Engineer: The target is a DUF1871 domain-containing protein from Bacillales.

Target sequence: MEGSKMLNEKLREVINKWDPLGLGPGAYEVEVVDIIQAVHEIDDLKYLAKRIQFIYEFSFEESIPLPECQKVARRMLLLKETSPYAV

Starting nanobody, numbered sequentially along the chain: QWQLVESGGGLVQAGGSLRLSCTASGFTLSRAIMAWYRQTAGNEREWVAFINTGGDTEYAKSVKGRFTISRDNAKNTVYLQMNSLKPEDTAVYYCATSSRDSYTGRRYRYWGQGTPVTVSS

Computed backbone of the complex, before any changes:
């Protein structure tokens, strides 16, 4: 439980810092919720990257290139792998 | 005035099926990306299913293989076919879309009123 809270905080920071559309911090609050759900559901890099791509497509009708979604998905999966055991 | 109206919720026994509908008025769904979300008491809304303008679909892990999102552009309606229902599917179901303010470029997410689904064991 505490590890999930810390993980979610770190994921929020990654998403806000990524800022793929140049909109500034706070512009992605709804997307943060959807992406956190995705990270908890998905362990496969390619599938997570595709899910991230369509979350932004849903919100902004813009397709972020899949290689960029893969970069951020890799970072998020590394956080997930280390968070429950890095107490 | 733009509206999304969900219908088709109700009480069903586990293993049963329901079909939810979401009809738009005041705007055209054919060029919109549509989603279904659900919410249980005390929790954030959780994403369930997505359909883009090209007909590509995605599903949450918990519903994949059991739920199907589809769209009928002639009726301005999106559907969620829910099969093999489980008590864990009990929630208020919402359809959602996003709209871009053409002047500011800002995106707004629109929600319907929700339709409650109860799955009894």

All structures and binding effects discussed here are predictions, not measurements.

What does R107Y in the binder's CDR3 do?

Analyst: It is predicted to be neutral, so the starting design remains the baseline. Y107 rests against the target's F60 and E61, hydrogen bonding to the backbone of F60 and to E61. The starting design has no reliable modelled placement on the target, so there are no earlier contacts to compare.

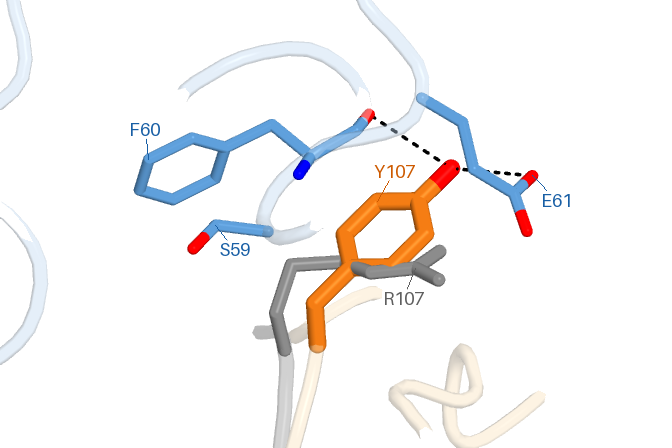
Close-up of R107Y, with the old side chain in gray, the new one in orange and target residues S59, F60 and E61 in blue. In every panel, a dashed line is a polar contact in that particular model; a bond that most other predictions lack is treated as absent in the text.

Engineer: What about E58D in CDR2?

Analyst: Predicted binding is stronger, and this variant becomes the baseline. Where the complex with glutamate is too uncertain to interpret, binder D58 forms a salt bridge with target R51, and both touches and hydrogen bonds to target Y47. Aspartate keeps the negative charge on a side chain one carbon shorter, which may place the carboxylate at a better distance from these partners.

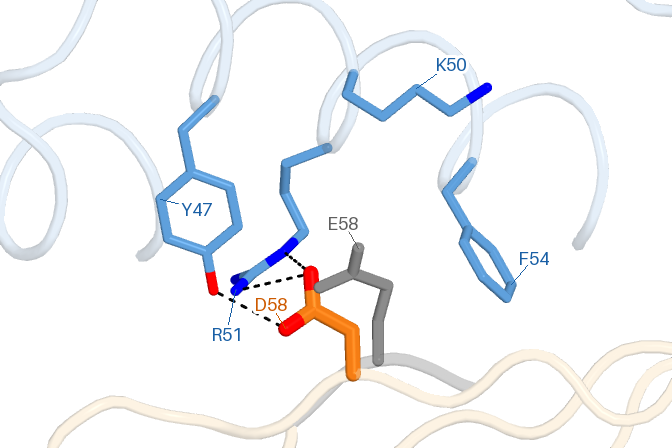
E58D is shown with target residues Y47, K50, R51 and F54.

Engineer: And D58N at the same position?

Analyst: That edit is predicted to be strongly deleterious, so D58 stays. The binder no longer has a dependable placement on the target. Asparagine is about the size of aspartate but uncharged, so it cannot form the salt bridge to target R51. This suggests that the charge matters as well as the length.

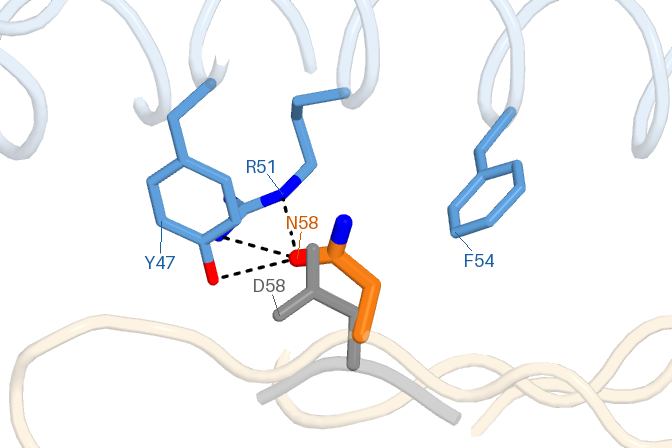
D58N is shown beside target residues Y47, R51 and F54.

Engineer: How does R31I in CDR1 fare?

Analyst: Predicted binding is essentially unchanged, and the edit is not kept. Binder R31 only grazes target E61, and isoleucine makes no consistent contact. Elsewhere, binder F50 loses its contact with target I55. Position 31 seems too peripheral for this swap of charge for hydrophobicity to matter.

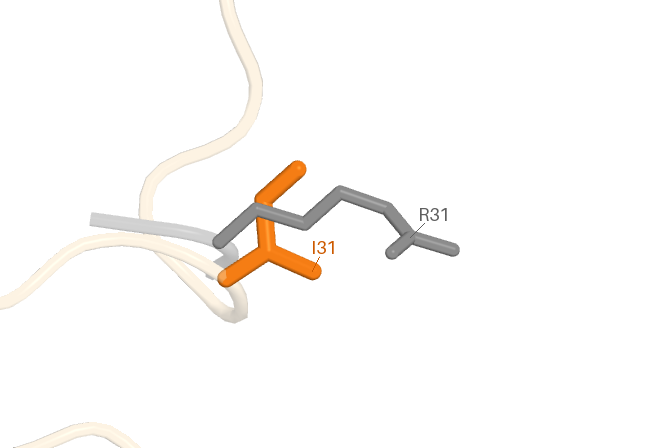
Close-up of R31I, with no target residue near enough to draw.

Engineer: D56K reverses a charge in CDR2. What follows?

Analyst: It is predicted to be neutral, and the baseline holds. Binder D56 just brushes target F54, while lysine finds no lasting partner. The binder also loses the contacts of F50 with target I55 and S98 with target S59, plus the hydrogen bond from K64 to target Y47. Those losses bring no evident net cost here.

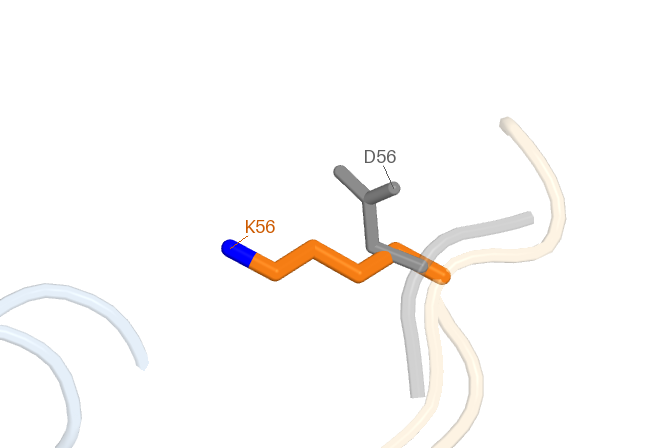
Close-up of D56K, where no target residue lies close enough to appear.

Engineer: What happens with I33M in CDR1?

Analyst: Predicted binding stays about the same, so I33 remains. Both side chains lie against the target's E57 and F58. Binder R109 gains a salt bridge with target E31, while binder F50 loses touch with target I55. Either hydrophobic side chain appears able to cover this part of the helix.

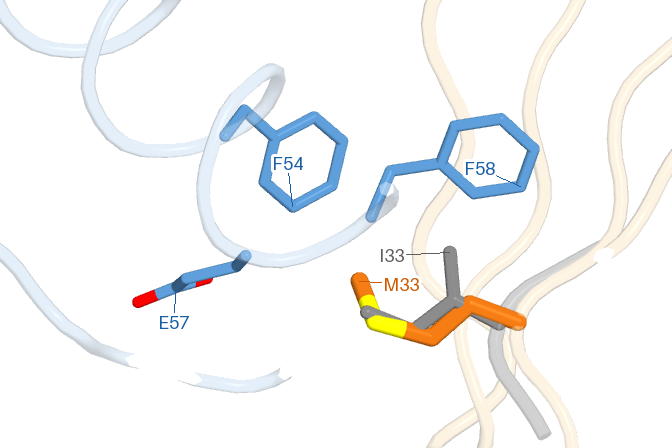
I33M is shown with target residues F54, E57 and F58.

Engineer: How about D58F in CDR2 together with R107H in CDR3?

Analyst: Predicted binding is weaker, and neither edit is kept. The new phenylalanine lies against the target's K50, R51 and F54, but gives up the salt bridge to R51 and the contacts with target Y47. Binder K64 also loses its hydrogen bond to Y47. H107 still covers target S59, F60 and E61 and adds a hydrogen bond to the F60 backbone, but lacks arginine's salt bridge to E61. Either edit could be responsible.

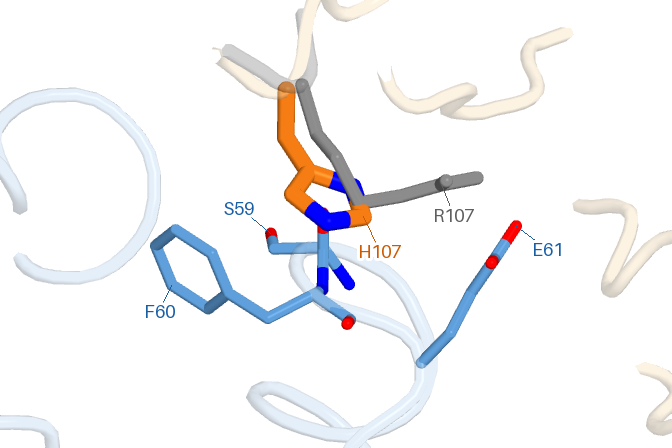
Close-up of R107H with target residues S59, F60 and E61.

Engineer: What does pairing L29V in CDR1 with R107Y do?

Analyst: The pair is predicted to be beneficial, and both edits enter the baseline alongside E58D. Neither leucine nor valine at binder position 29 has a persistent target contact. Y107 lies along target S59, F60 and E61 as arginine does, though without the salt bridge to E61 or the hydrogen bond to the S59 backbone. These contacts don't explain the gain. R107Y alone is predicted to be neutral, but in the starting background, so neither edit can take the credit.

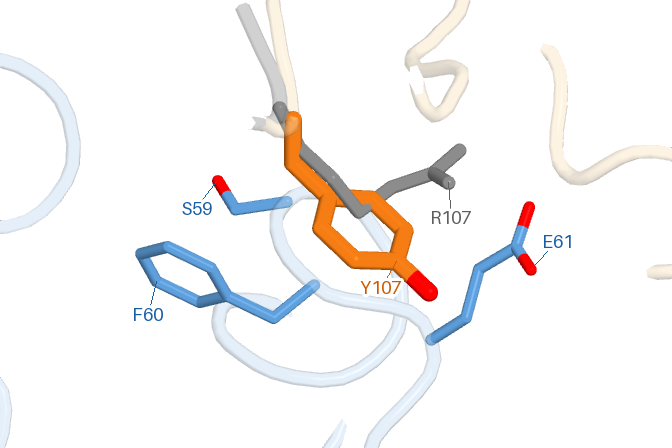
R107Y is shown against target residues S59, F60 and E61.

Engineer: What is the effect of F50V in CDR2?

Analyst: The variant has weaker predicted binding, so F50 stays. Both the old and new side chains touch target F54. Valine is smaller and has no ring, so it probably covers that aromatic side chain less fully, even though the contact survives.

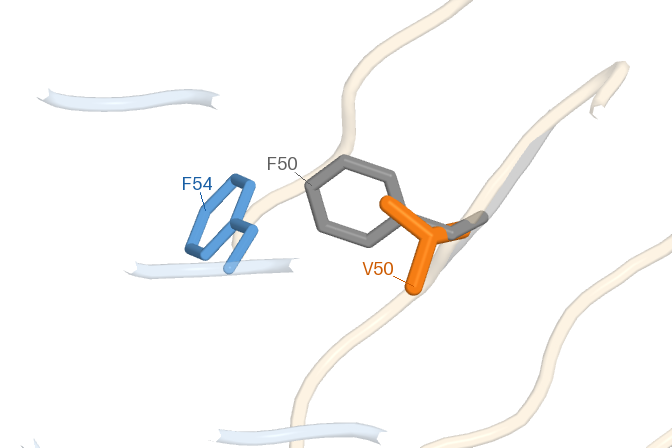
Close-up of F50V with target residue F54.

Engineer: And D58W in the same loop?

Analyst: Predicted binding is much weaker, and the baseline keeps D58. Tryptophan leans on target F54 in place of aspartate's interactions with target Y47 and R51. The hydrogen bonds from the binder's Y59 backbone to R51 and from its K64 to Y47 also disappear, although binder W47 gains contact with target Q37. The bulky ring seems to disrupt the surrounding polar network.

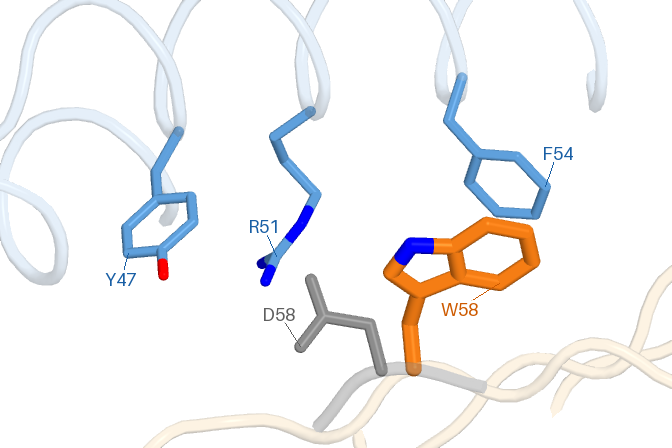
D58W is shown with target residues Y47, R51 and F54.

Engineer: What comes of A32K in CDR1?

Analyst: It is predicted to be beneficial and joins the baseline. Alanine has no regular contact with the target, whereas lysine reaches target E61 and forms a salt bridge. Binder W47 also comes to rest against target F54. The likely advantage is a long, positively charged side chain that spans the gap to an acidic loop residue.

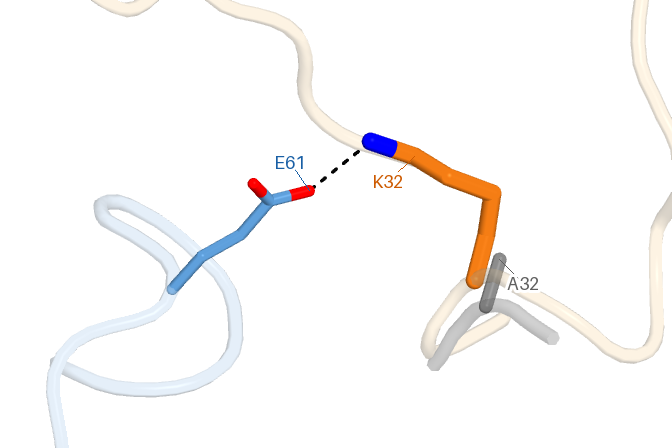
Close-up of A32K with target residue E61.

Engineer: How does the binder respond to D58V?

Analyst: Its predicted binding is weaker, so the edit is dropped. Valine touches target R51 and F54 but offers neither the salt bridge to R51 nor the hydrogen bond to target Y47. Binder F50 and N52 gain contacts with target F58 and F54 respectively, while binder W47 leaves F54. Nonpolar contact apparently cannot replace what the carboxylate provides.

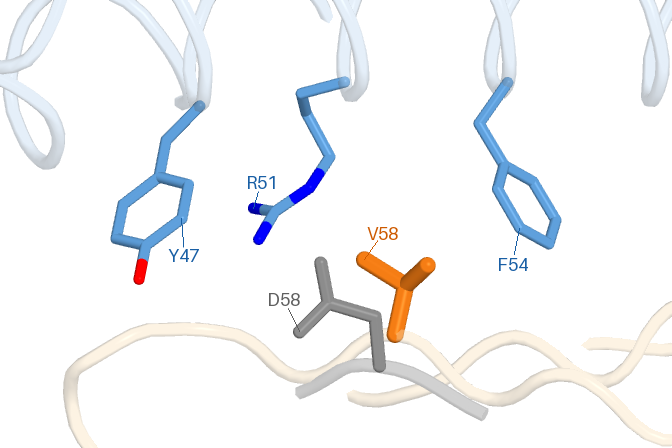
D58V appears beside target residues Y47, R51 and F54.

Engineer: What about F50V combined with A96F in CDR3?

Analyst: Together they are predicted to be strongly deleterious, and the baseline stands. V50 still touches target F54, and F96 presses against target F58, which alanine hardly reaches. However, the binder's Y37, I33 and W47 lose contact with target F58, E57 and F54 respectively. New salt bridges, from binder E44 to target R12 and binder R100 to target E62, do not compensate. F50V alone costs less on an earlier baseline, so the added ring may be crowding its neighbours, though no variant isolates A96F.

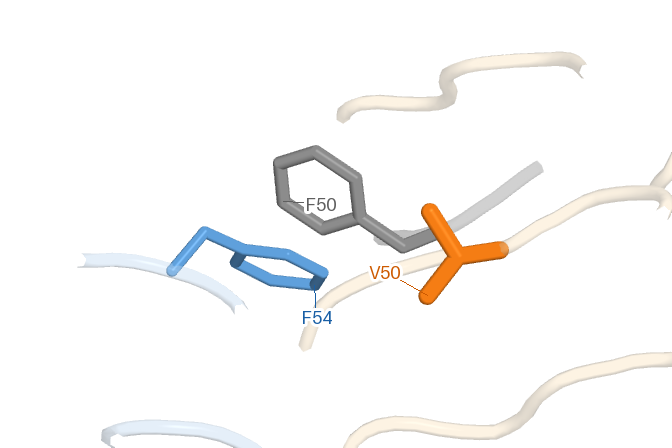
The F50V edit is shown next to target residue F54.

Engineer: What does S98R in CDR3 give?

Analyst: It gives much weaker predicted binding, so S98 is retained. Serine hydrogen bonds to the backbone of target F58 and touches target S59. Arginine loses that bond, stretches along target residues F58 through E61 and forms a salt bridge with E61. Meanwhile, binder K32 loses its own bridge to E61, binder W47 leaves target F54, and the binder's Y59 backbone loses its bond to target R51. Arginine may be competing for an occupied partner while shifting the interface with its bulk.

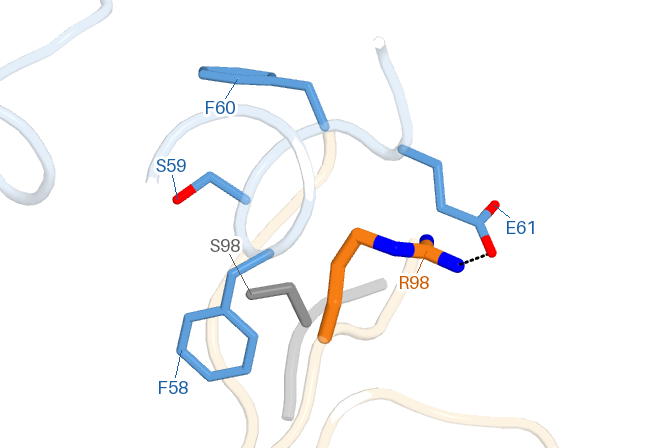
Close-up of S98R with target residues F58, S59, F60 and E61.

Engineer: How does F50I in CDR2 compare with the baseline?

Analyst: It is predicted to be deleterious and is set aside. Isoleucine keeps the contact with target F54 and also reaches target F58. Binder N52 gains contact with F54 as binder W47 loses it, and binder E46 ends up near the similarly charged target E41. Taken with the valine result, this suggests that an aromatic ring suits position 50 better than a branched aliphatic side chain.

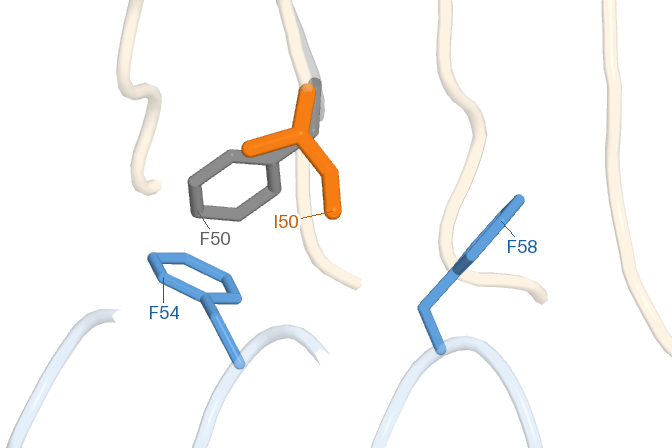
F50I is shown with target residues F54 and F58.

Engineer: R109E reverses a charge in CDR3. What is the result?

Analyst: Predicted binding is far weaker, and R109 stays. Arginine lies against the target's V30 and F58, forms a salt bridge with its D34 and hydrogen bonds to its S59. Glutamate loses all of these and sits near the negative charge of target E31. Binder R45 picks up a bridge to D34, but binder E46 approaches target E41 and binder Y107 loses contact with target E61. This acidic patch probably repels the new carboxylate.

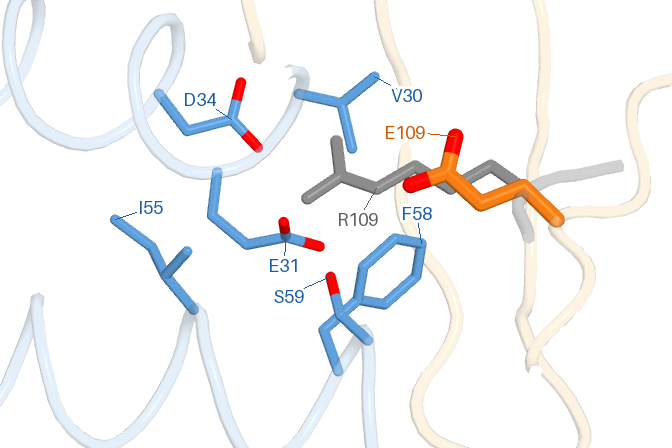
R109E is shown among target residues V30, E31, D34, I55, F58 and S59.

Engineer: And T97I, also in CDR3?

Analyst: This variant has stronger predicted binding and becomes the baseline. Threonine and isoleucine both make only glancing contact with target F58, so the contacts don't account for the result. Isoleucine might help support the loop's shape, but that is conjecture.

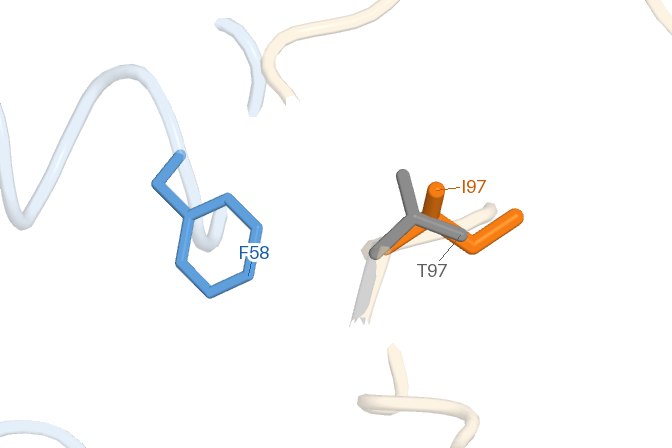
Close-up of T97I with target residue F58.

Engineer: What does D58N do on this baseline?

Analyst: It is again predicted to be strongly deleterious, so aspartate remains. This time the contacts can be read: binder N58 hydrogen bonds to target R51 and touches R51 and F54, but loses the salt bridge and the contacts with target Y47. Binder K64 also loses its bond to Y47, while binder S98 gains one to the backbone of target S59. A neutral hydrogen bond to R51 seems a poor substitute for aspartate's interactions.

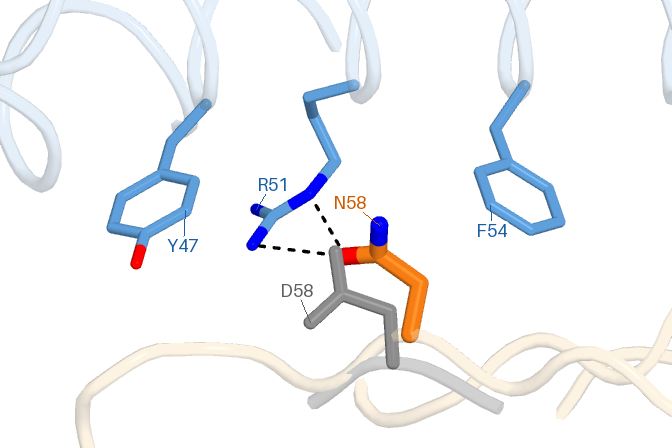
Close-up of D58N with target residues Y47, R51 and F54.

Engineer: How does Y107T in CDR3 turn out?

Analyst: Predicted binding is weaker, and Y107 is kept. In this baseline, tyrosine lies along target S59, F60 and E61 and hydrogen bonds to E61. Threonine reaches only S59 and F60. Binder R100 gains a salt bridge with target E62 and a hydrogen bond to the F60 backbone, and binder F50 meets target I55, but these do not make up the difference. Threonine is probably too short to cover this stretch.

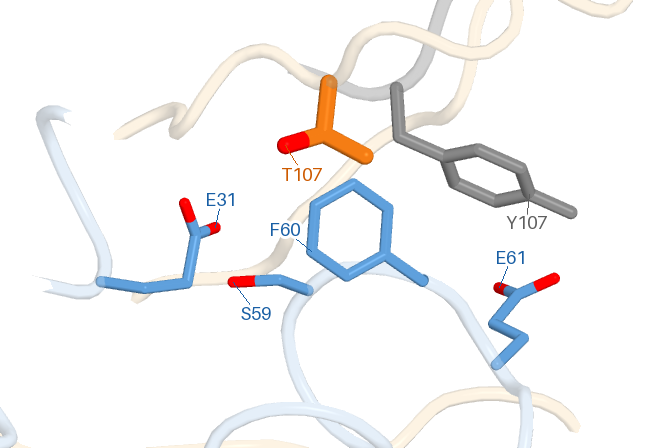
Y107T is shown with target residues E31, S59, F60 and E61.

Engineer: Which design is best overall?

Analyst: It is the baseline carrying L29V, A32K, E58D, T97I and R107Y. Its predicted binding is much stronger than that of the starting design, and its interface is modelled with confidence.

Final sequence: QWQLVESGGGLVQAGGSLRLSCTASGFTVSRKIMAWYRQTAGNEREWVAFINTGGDTDYAKSVKGRFTISRDNAKNTVYLQMNSLKPEDTAVYYCAISSRDSYTGRYYRYWGQGTPVTVSS

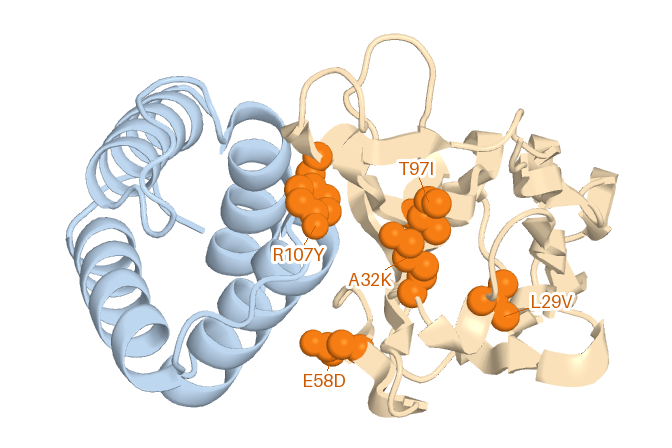
The whole final complex is shown with the target in pale blue, the binder in pale orange and the side chains that differ from the start as orange spheres.

Engineer: What does this target want from a binder?

Analyst: The predictions favor hydrophobic cover for the target's helical F54 and F58, surrounded by well-matched charges. Binder I33 and F50 touch both rings, with N52 against F54 and A35 and Y37 against F58. Phenylalanine is preferred at binder position 50, while position 33 also accepts methionine.

Around that patch, they favor aspartate at binder position 58 for target R51 and Y47, arginine at 109 for target D34, and lysine at 32 for target E61. A small serine at 98 bonds to the target's backbone, and tyrosine at 107 spans target S59 through E61. The binder's framework adds hydrogen bonds from Y37 to target D34, from K64 to target Y47, and from the backbones of W47 and K61 to target Q37 and E41. Binder I97 is favored for unclear reasons, and V29 is supported only in combination with Y107.

The predictions argue against lengthening or neutralizing the binder's aspartate at 58, placing an acid at 109, shrinking 50 to valine or isoleucine, or shortening 107 to threonine. They also disfavor arginine at 98 and, less certainly, a bulky ring at 96, where new contacts come with the loss of existing ones.